# Mutations in a minibinder against a bacterial oxidoreductase

The target is a bacterial oxidoreductase, possibly a single domain of it: MKPLNIGLIGYGFMGRTHTNGYRQAPRFFDLEYHPVLKAVCARNEEKAKAFAEQQGYESVETDWRKLLERDDIDAVDVCTPNNLHKEISIAAAEAGKMVLCEKPLAMNTAEGIEMCEAVEKAGVRNMVWYNYRRVPAVTLAKQLIDEGRLGKIFHYRANFLQDWTINADVPQGGAATWRLDAEAAGSGVTGDLLAHCIDTALWLNGSIQDVSAVTETFVKERVHSETGEKTPVKIDDACAFHCHFGNGSLGLFESTRYARGHKALYTLEINGENGSLRWDLHDLHRLEFFDHNDDSIVRGWRSIHVSDGDQPYMANWWVPGLQIGYEHTFVHQVADFLKSLESDQPAAPTFRDALETQRVCDAVLDSAATRSWKDVK

The starting design is a 65-residue minibinder: SDEDLVDFLKKLEKYYWSSNYSDPVYLIAAVYEKAEKYGGEEAKKFAREGEDYLERNYGIDFDDY

Structure prediction before any mutation:
């Protein structure tokens, strides 16, 4: 049993979620490396101490630079707003720490390249928290695709819908609403939500060659928390794009924070020569599968309840027929990362994998701004 | 006064919680951030208590790192 000392930077929703992953993974997965909740870092010392007590962190730091100086920290988990990902990750890599960074990787492709170069130069293991690859139903979809069950793929469709920003009184900026502030976030739904769709699509269906996109900002101005003044909103509220995949298939992607009634609806569908797959976040454990090779009298869409021990991850959980939740996807990602440390094969997605998602996001925004097709570079 | 500000902020908080709009958590979070930035000691206390509630129950992170 080998301890892996974790330094967490950030203690909000994602910090709690990642911490649960560190605690649960060695209890349910056979792992040589066991995470130790060594330190949590935040500038507010009182809140960091409260989080450390509740979550089981051994110590508190109030300066992430001091955290990186510690010889007893092996890996750093970056759960900050997007604009801090580059600086902290590069510093962590230069200090010889493994780096686990929240998505999206960076504010743009240029930052992502620097981050990739830093971790690769330092030779440190790294990953980005794209958790939807680790939904057992989505992992089963990957297996079916890799086995050739769909044949030649013609279409990939995905959307990610939310509704939390419709009230114009919600400010931009500030700690709670940094996702609406371009200086903190980089973009709106493209970087926050479509990045998930794009990451999954690149994993399931391969490279994206070019994109044609449209964006919209429905609430044109919001009060900025830092200045108190109503100023233009500089992020996208909605984005839709078409694309061509390298395998010849056609992609269609959509995200919005203005779909009243959808708190977080993520769906995807893939159509191939011999079959189709469909998945819905609100039916997390089910994969819909149409197999054209079934006998015609029973050929139809089947709903696979992904709970059996020979299905991805499910041998490590409950008995067949019982369910897991959203938080388990993070446990799976921690488990895969820790397992990869037992070999010379890193677990995807690494920073380099996430850079490809960033390249697509940048091409999407560029396409919308120029009203033209853009190559993914 | 600081006490008048706190009374106003409590009314605004109550209004947002009763709102028929989507997730009021972010509106209420904005109330607490304003109170912390612009308020006196009582308004800052109001903000700290509210932030603690949002952190415990909704996972909102108010740190600026």
């Amino acid at each position: 049993m080998k301890p892996l000392n974790i330094g967490l930077i950030g203690y909000g929703f994602m910090g709690r979620t990642h911490t649960n992953g560190y605690r649960q993974a060695p209890r349910f997965f056979d792992l040589e490396y066991h995470p130790v909740l060594k330190a949590v870092c935040a500038r507010n010392e009182e809140k960091a101490k409260a989080f450390a007590e509740q979550q089981g962190y051994e110590s508190v730091e109030t300066d992430w630079r001091k955290l990186l100086e510690r010889d007893d920290i092996d890996a750093v988990d970056v759960c900050t707003p997007n604009n801090l990902h580059k600086e902290i990750s590069i510093a962590a890599a230069e200090a010889g720490k493994m780096v686990l960074c929240e998505k999206p990787l960076a504010m743009n492709t240029a930052e992502g390249i620097e981050m990739c170069e830093a971790v690769e130069k330092a030779g440190v293991r790294n990953m980005v928290w794209y958790n939807y690859r680790r939904v057992p139903a989505v992992t089963l979809a990957k297996q079916l695709i890799d086995e050739g069950r769909l044949g030649k793929i013609f279409h990939y469709r995905a959307n990610f819908l939310q509704d939390w920003t419709i009230n114009a009184d919600v400010p931009q900026g500030g700690a709670a609403t940094w996702r609406l502030d371009a200086e903190a976030a980089g973009s709106g739904v493209t970087g926050d939500l479509l990045a998930h769709c794009i990451d999954t699509a690149l994993w399931l269906n391969g490279s994206i060659q070019d994109v044609s996109a449209v964006t919209e900002t429905f609430v044109k101005e919001r009060v900025h928390s830092e200045t108190g003044e109503k100023t233009p909103v500089k992020i996208d509220d909605a984005c839709a794009f078409h694309c061509h995949f390298g395998n010849g298939s056609l992609g269609l992607f959509e995200s919005t924070r203005y779909a009243r009634g959808h708190k977080a609806l993520y769906t995807l569908e893939i159509n191939g020569e011999n079959g189709s797959l469909r998945w819905d976040l609100h039916d997390l454990h089910r994969l819909e599968f149409f197999d054209h090779n079934d006998d015609s009298i029973v050929r139809g869409w089947r709903s696979i309840h992904v709970s059996d021990g020979d299905q991805p991850y499910m041998a490590n959980w409950w008995v067949p027929g019982l369910q897991i939740g959203y938080e388990h996807t993070f446990v799976h990602q921690v488990a895969d990362f820790l397992k990869s440390l037992e070999s010379d094969q890193p677990a995807a997605p690494t920073f380099r994998d996430a850079l490809e998602t960033q390249r697509v996001c940048d091409a999407v925004l560029d396409s919308a701004a120029t009203r033209s097709w853009k190559d993914v570079k | 006064s600081d006490e008048d500000l706190v009374d106003f902020l409590k009314k605004l908080e109550k209004y947002y919680w009763s709102s028929n709009y989507s997730d009021p958590v972010y509106l209420i979070a904005a109330v607490y951030e304003k109170a912390e930035k612009y308020g006196g000691e009582e308004a800052k206390k109001f903000a700290r208590e509210g932030e603690d509630y949002l952190e415990r129950n909704y996972g909102i992170d108010f740190d600026d790192y």

Nothing here is measured; every structure and outcome is a prediction.

Step 1. The pair E55Q and I60K is predicted to render the binder less potent at binding the target. One removes a negative charge from the binder's helix 3, and the other puts a positive charge in place of a hydrophobic side chain in its C-terminal loop. Neither design can be placed reliably on the target, so contacts cannot explain the result. The starting design remains the incumbent, the best design so far.

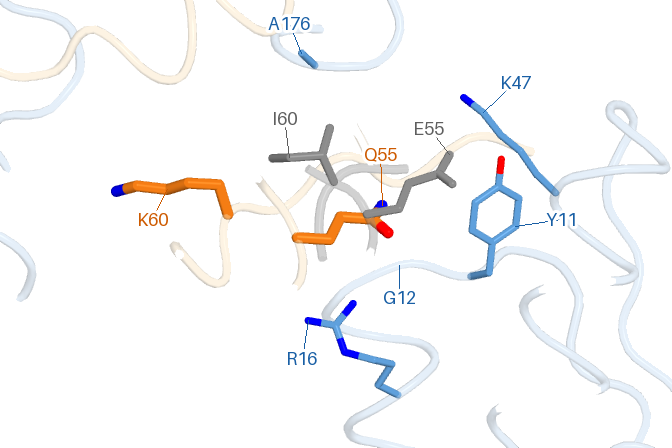
E55Q and I60K, with old side chains in gray, new ones in orange, and target residues Y11, G12, R16, K47 and A176 in blue. In every panel, a dashed line is a polar contact in that particular model; the text follows the consensus of the predictions, so the two can differ.

Step 2. Provided Y26R, Y38Q, D61F and D64V are present, the binder's hold on the target is expected to loosen. Helix 2 trades two aromatic rings for polar side chains, while the C-terminal loop trades two acids for hydrophobic ones. The binding mode is still uncertain, and no single mutation can be blamed. All four are dropped.

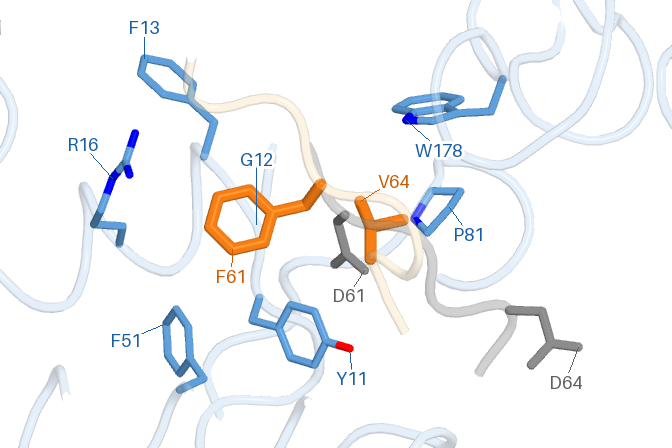
D61F and D64V, shown with target residues including Y11, F13, P81 and W178.

Step 3. What the K37Q and Y38R variant does to predicted binding, relative to the incumbent, is essentially nothing. The pair moves a positive charge one position along helix 2 without altering the net charge. The binder still has no well-defined position on the target, and the incumbent stays.

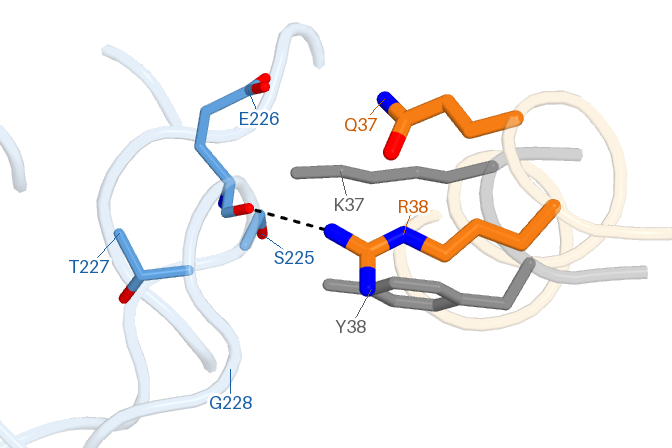
K37Q and Y38R, shown with target residues S225, E226, T227 and G228.

Step 4. The prediction is that W17L, P24S, L27V and A30G together strengthen binding. The binder now settles into a definite position. On helix 2, V27 rests against target loop residues N167, D169 and V170, and G30 grazes target P171. The binder's L17, in helix 1, and S24, in helix 2, make no lasting contact. Smaller residues at 27 and 30 may let the helix approach the target loop, though the four effects cannot be separated. This variant becomes the incumbent.

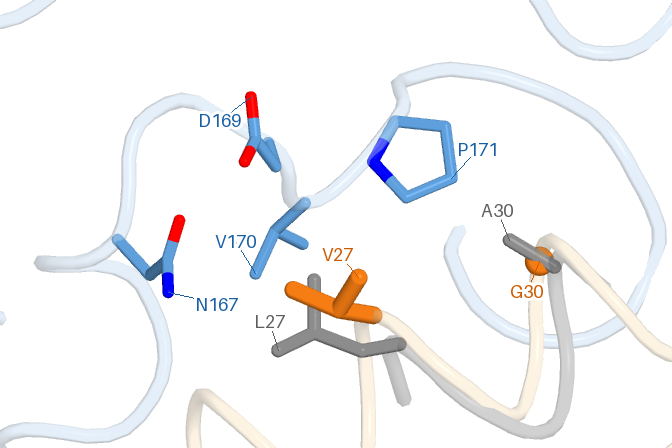
L27V and A30G, shown with target residues N167, D169, V170 and P171.

Step 5. Adding S19Q and D64E is predicted to render the binder more potent. In the C-terminal loop, D64 only brushes target R43, whereas E64 forms a salt bridge with it and lies against target P81, plausibly because glutamate reaches one carbon farther. Nearby, binder D63 gains a salt bridge with target K47, and binder Y65 leaves target G10 and P81 for packing and a backbone hydrogen bond with R43. Position 19, in helix 1, has no stable contact before or after, so D64E is the likelier contributor. Both are kept.

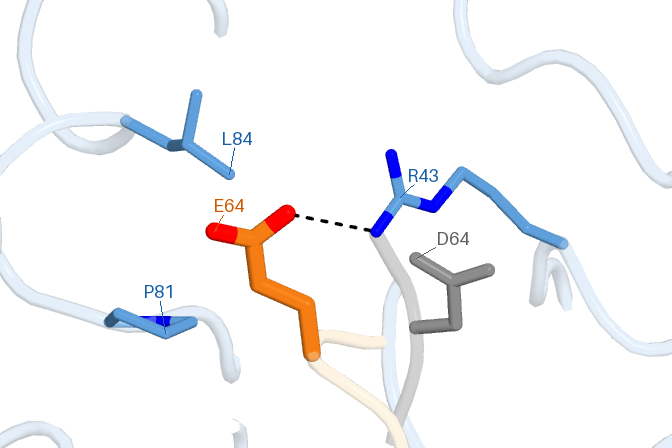
D64E, shown with target residues R43, P81 and L84.

Step 6. With V27L and E33K present, the binder's modelled hold loosens sharply. In the incumbent's helix 2, V27 sits against target N167, D169 and V170, while E33 touches target G174 and hydrogen bonds to the backbone of A175 and A176. The variant has no dependable placement. Leucine may be too long for the space, and lysine cannot accept hydrogen bonds as glutamate does; either could be responsible. Neither is kept.

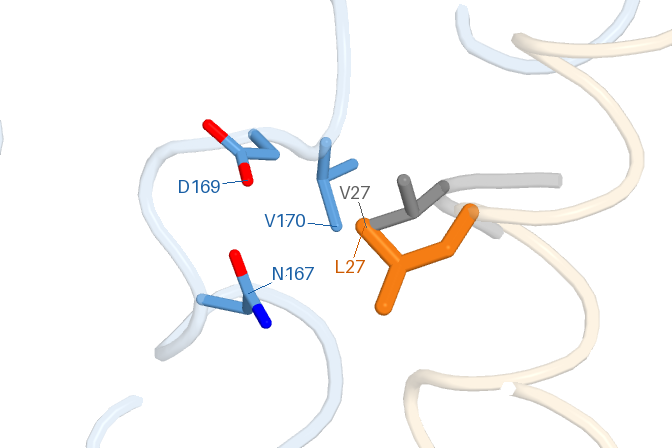
V27L, shown with target residues N167, D169 and V170.

Step 7. The effect of Y26E, E55A, F62L and E64R on computed binding is to reduce it greatly relative to the incumbent. Beforehand, binder Y26 lies against target W164, V170 and T177, and binder F62 against target A176. The binder's E55 and E64 form salt bridges with target K47 and R43, respectively. The mutations remove both rings and both acids, and the binder's position becomes uncertain. Lost packing and repulsion between arginines are both plausible causes. The incumbent stands.

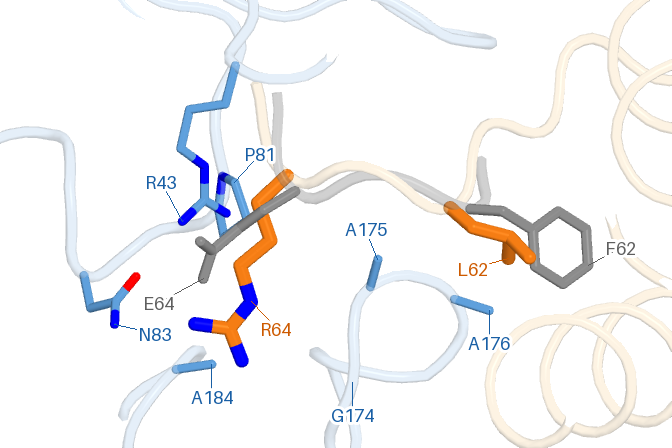
E64R and F62L, shown with target residues including R43, P81, A175 and A176.

Step 8. The expectation is that K14D with D63N weakens binding. In the binder's loop, N63 still leans on target Y11 but lacks the aspartate's hydrogen bond to it and salt bridge with target K47. Position 14, in helix 1, has no persistent contact with either residue in place. Elsewhere, binder Y21 loses its hold on target D163 and the G261 backbone. The charge reversal at 14 might act indirectly, so the loss cannot be assigned to D63N. The pair is set aside.

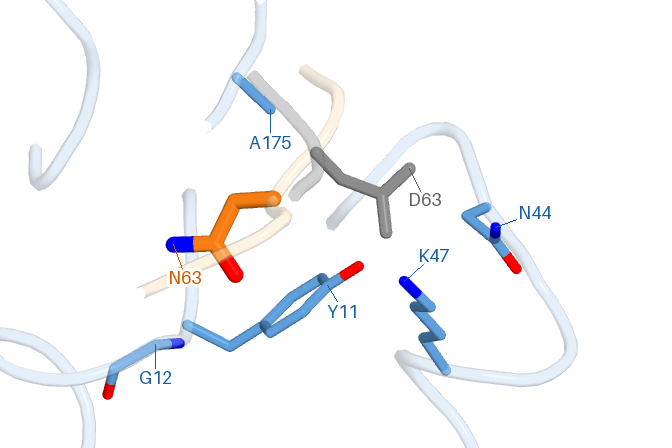
D63N, shown with target residues including Y11, N44 and K47.

Step 9. Together, D23F and Y26V are predicted to render the binder far less potent. In the incumbent's helix 2, D23 nestles against target W164 and N167, hydrogen bonds to the N167 backbone and forms a salt bridge with target R260. One turn away, binder Y26 covers target W164, V170 and T177. Phenylalanine cannot supply those polar bonds and valine offers much less surface than tyrosine, which may be why the variant cannot be placed with confidence. Both are dropped.

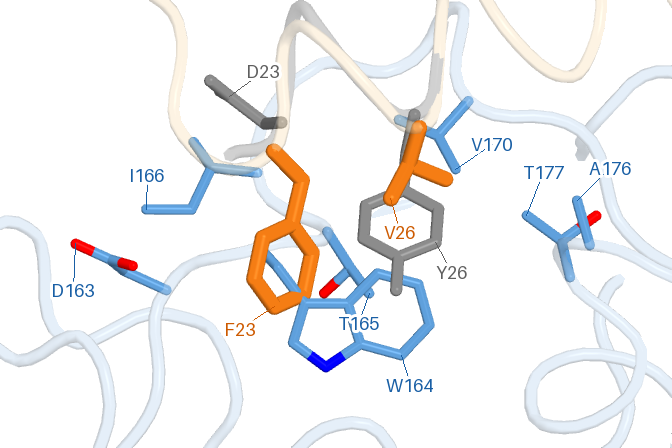
D23F and Y26V, laid onto the earlier design's pose, with target residues including D163, W164, V170 and T177.

Step 10. Provided E33P and D52T are present, the binder's hold is predicted to loosen. P33 gives up the glutamate's contacts with target G174, A175 and A176. Proline has no carboxylate to offer that backbone and may also distort helix 2. The salt bridges from binder K37 to target E226 and from binder D63 to target K47 disappear too, although binder Y65 regains target G10 and P81. Position 52, in helix 3, makes no steady contact in either design, so E33P is the more probable cause. The incumbent is unchanged.

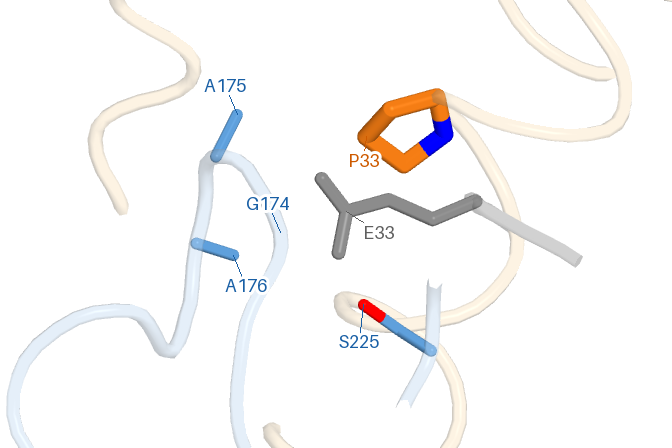
E33P, shown with target residues G174, A175, A176 and S225.

Step 11. What D52S and E55L do to predicted binding, relative to the incumbent, is reduce it. On helix 3, E55 forms a salt bridge with target K47, whereas the uncharged L55 merely skims target R16; position 52 stays out of the interface. The loop also shifts: binder E64 leaves target P81, and binder Y65 loses its backbone bond to target R43 while picking up G10. The cost may lie in these shifts or in placing leucine among basic residues. Neither mutation is retained.

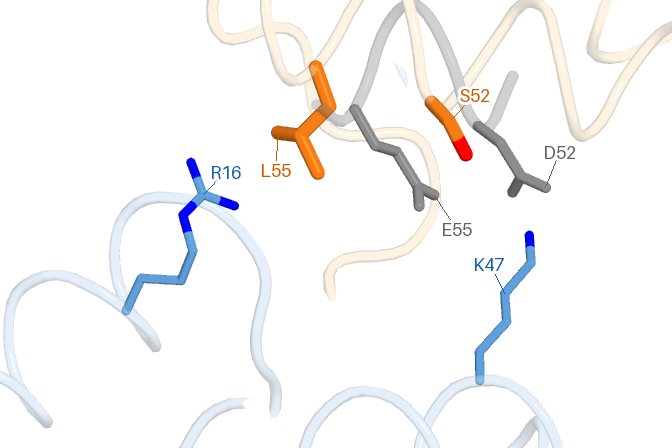
E55L and D52S, shown with target residues R16 and K47.

Step 12. The prediction is that G30H with Y38F weakens binding severely. On helix 2, H30 presses against target P171 and S225, where glycine hardly reaches P171. F38 lacks the hydroxyl with which tyrosine bonds to the backbone of target E226. New contacts appear, including binder K34 with target S225 and binder D61 with target F13, but binder Y21 loses target D163 and G261. The bulkier histidine may displace the helix, trading important contacts for lesser ones. The incumbent stays.

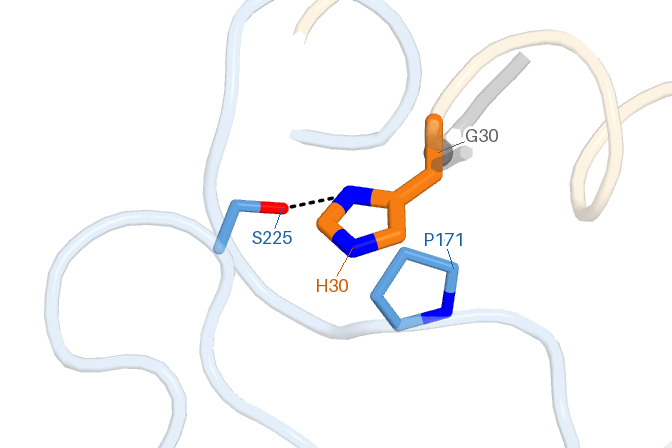
G30H, shown with target residues P171 and S225.

Step 13. The combination of V25L and D63N is predicted to render the binder more potent. N63 forgoes the aspartate's salt bridge with target K47, fits against target G10 and Y11, and moves its hydrogen bond to the Y11 backbone. An amide, able to donate as well as accept, may suit that backbone. Binder D61 gains packing with target F13, while binder I60, E64 and Y65 shed some contacts. Position 25, in helix 2, does not engage the target in either form. D63N also appears in the losing pair of step 8, so its partner mutation evidently matters. Both mutations enter the incumbent.

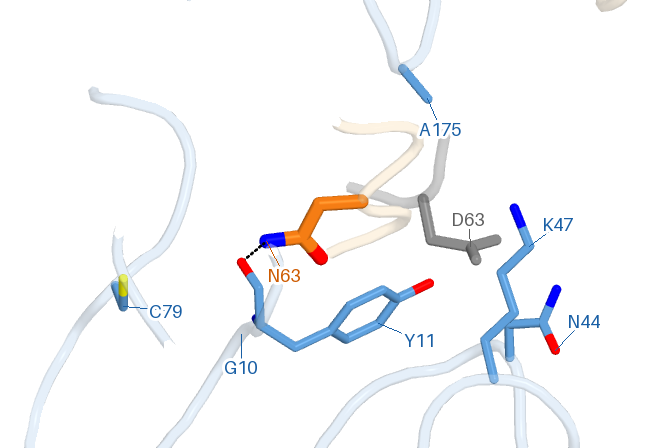
D63N, shown with target residues including G10, Y11, N44 and K47.

Step 14. With V27F, E33K, N63D and E64D present, the binder's hold is expected to loosen greatly. Of the valine's partners, F27 keeps only target D169, and K33 loses the glutamate's grip on target G174 to A176. In the binder's loop, D63 and D64 form salt bridges with target K47 and R43 that the incumbent's N63 and E64 lack. Those gains do not rescue the variant, which suggests that the damage along helix 2 dominates. All four are discarded.

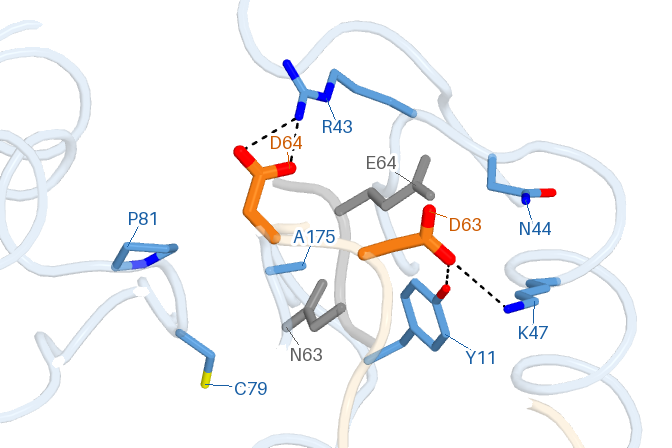
N63D and E64D, shown with target residues including Y11, R43, K47 and P81.

Step 15. The effect of Y21F and V27F on modelled binding is a large reduction from the incumbent. Y21, in the loop before helix 2, lies against target D163, R260 and K263 and hydrogen bonds to D163 and the G261 backbone. Without the hydroxyl, F21 makes only glancing contact with R260. Binder F27 keeps target D169 and V170 but loses N167, and binder K37 loses its bond to the target E226 backbone. The hydroxyl probably matters, although the large ring at 27 may share the blame. Neither is kept.

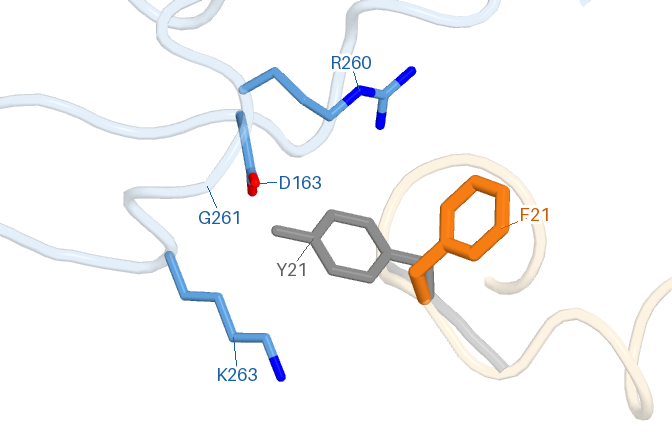
Y21F, shown with target residues D163, R260, G261 and K263.

Step 16. The expectation is that I28L with D61Q strengthens binding. Position 28, in helix 2, has no stable target contact before or after. In the loop, Q61 does what the aspartate does, resting on target G12 and F13 and bonding to the F13 backbone. Binder Y26 loses target T177, and binder E51 and E55 lose their salt bridges with target K47, so the contacts do not explain the gain. Both mutations are carried forward.

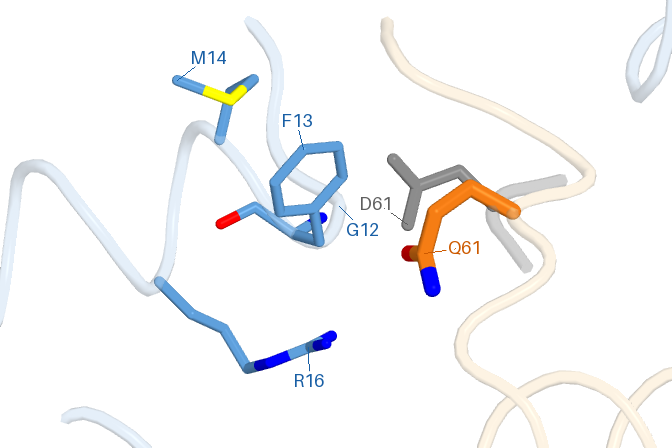
D61Q, shown with target residues G12, F13, M14 and R16.

The step 16 variant is the best overall, with a confidently modelled interface and far better predicted binding than the start. It carries W17L, S19Q, P24S, V25L, L27V, I28L, A30G, D61Q, D63N and D64E.

Its sequence is: SDEDLVDFLKKLEKYYLSQNYSDSLYVLAGVYEKAEKYGGEEAKKFAREGEDYLERNYGIQFNEY

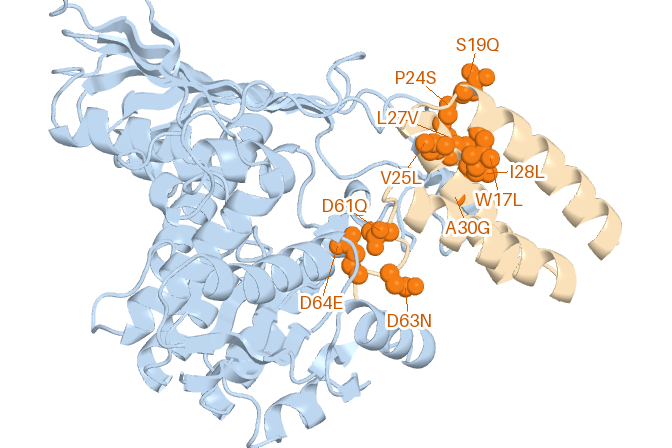
The final complex, with the target in pale blue, the binder in pale orange, and side chains that differ from the start as orange spheres.

The predictions favor a binder that engages this target through helix 2, the loop before it and the C-terminal loop. Near the start of the helix, they favor tyrosine at 21 to bond with target D163 and G261, aspartate at 23 to pair with target R260, and an aromatic ring at 26, which joins binder S22 and D23 around target W164. Farther along, they favor compact valine at 27 and glycine at 30 against the target's N167 to P171 loop, glutamate at 33 for the backbone of target A175 and A176, and lysine at 37 beside target E226.

In the final model's C-terminal loop, polar Q61 bonds to the backbone of target F13, and aromatic F62 covers target A176. Acidic E64 now pairs with target R179 instead of R43 and bonds to target W178 and the Y11 backbone. The ring of binder Y65 sits among target I9, G10, C41, A42, R43, W64, T80 and L84.

Because mutations always come in groups, these preferences are inferences. The predictions argue against larger residues at 27 or 30, lysine or proline at 33, and removing the hydroxyl at 21, the acid at 23 or the ring at 26. Salt bridges to target K47 appear dispensable, and the predictions favor preserving the close fit of helix 2 over adding them.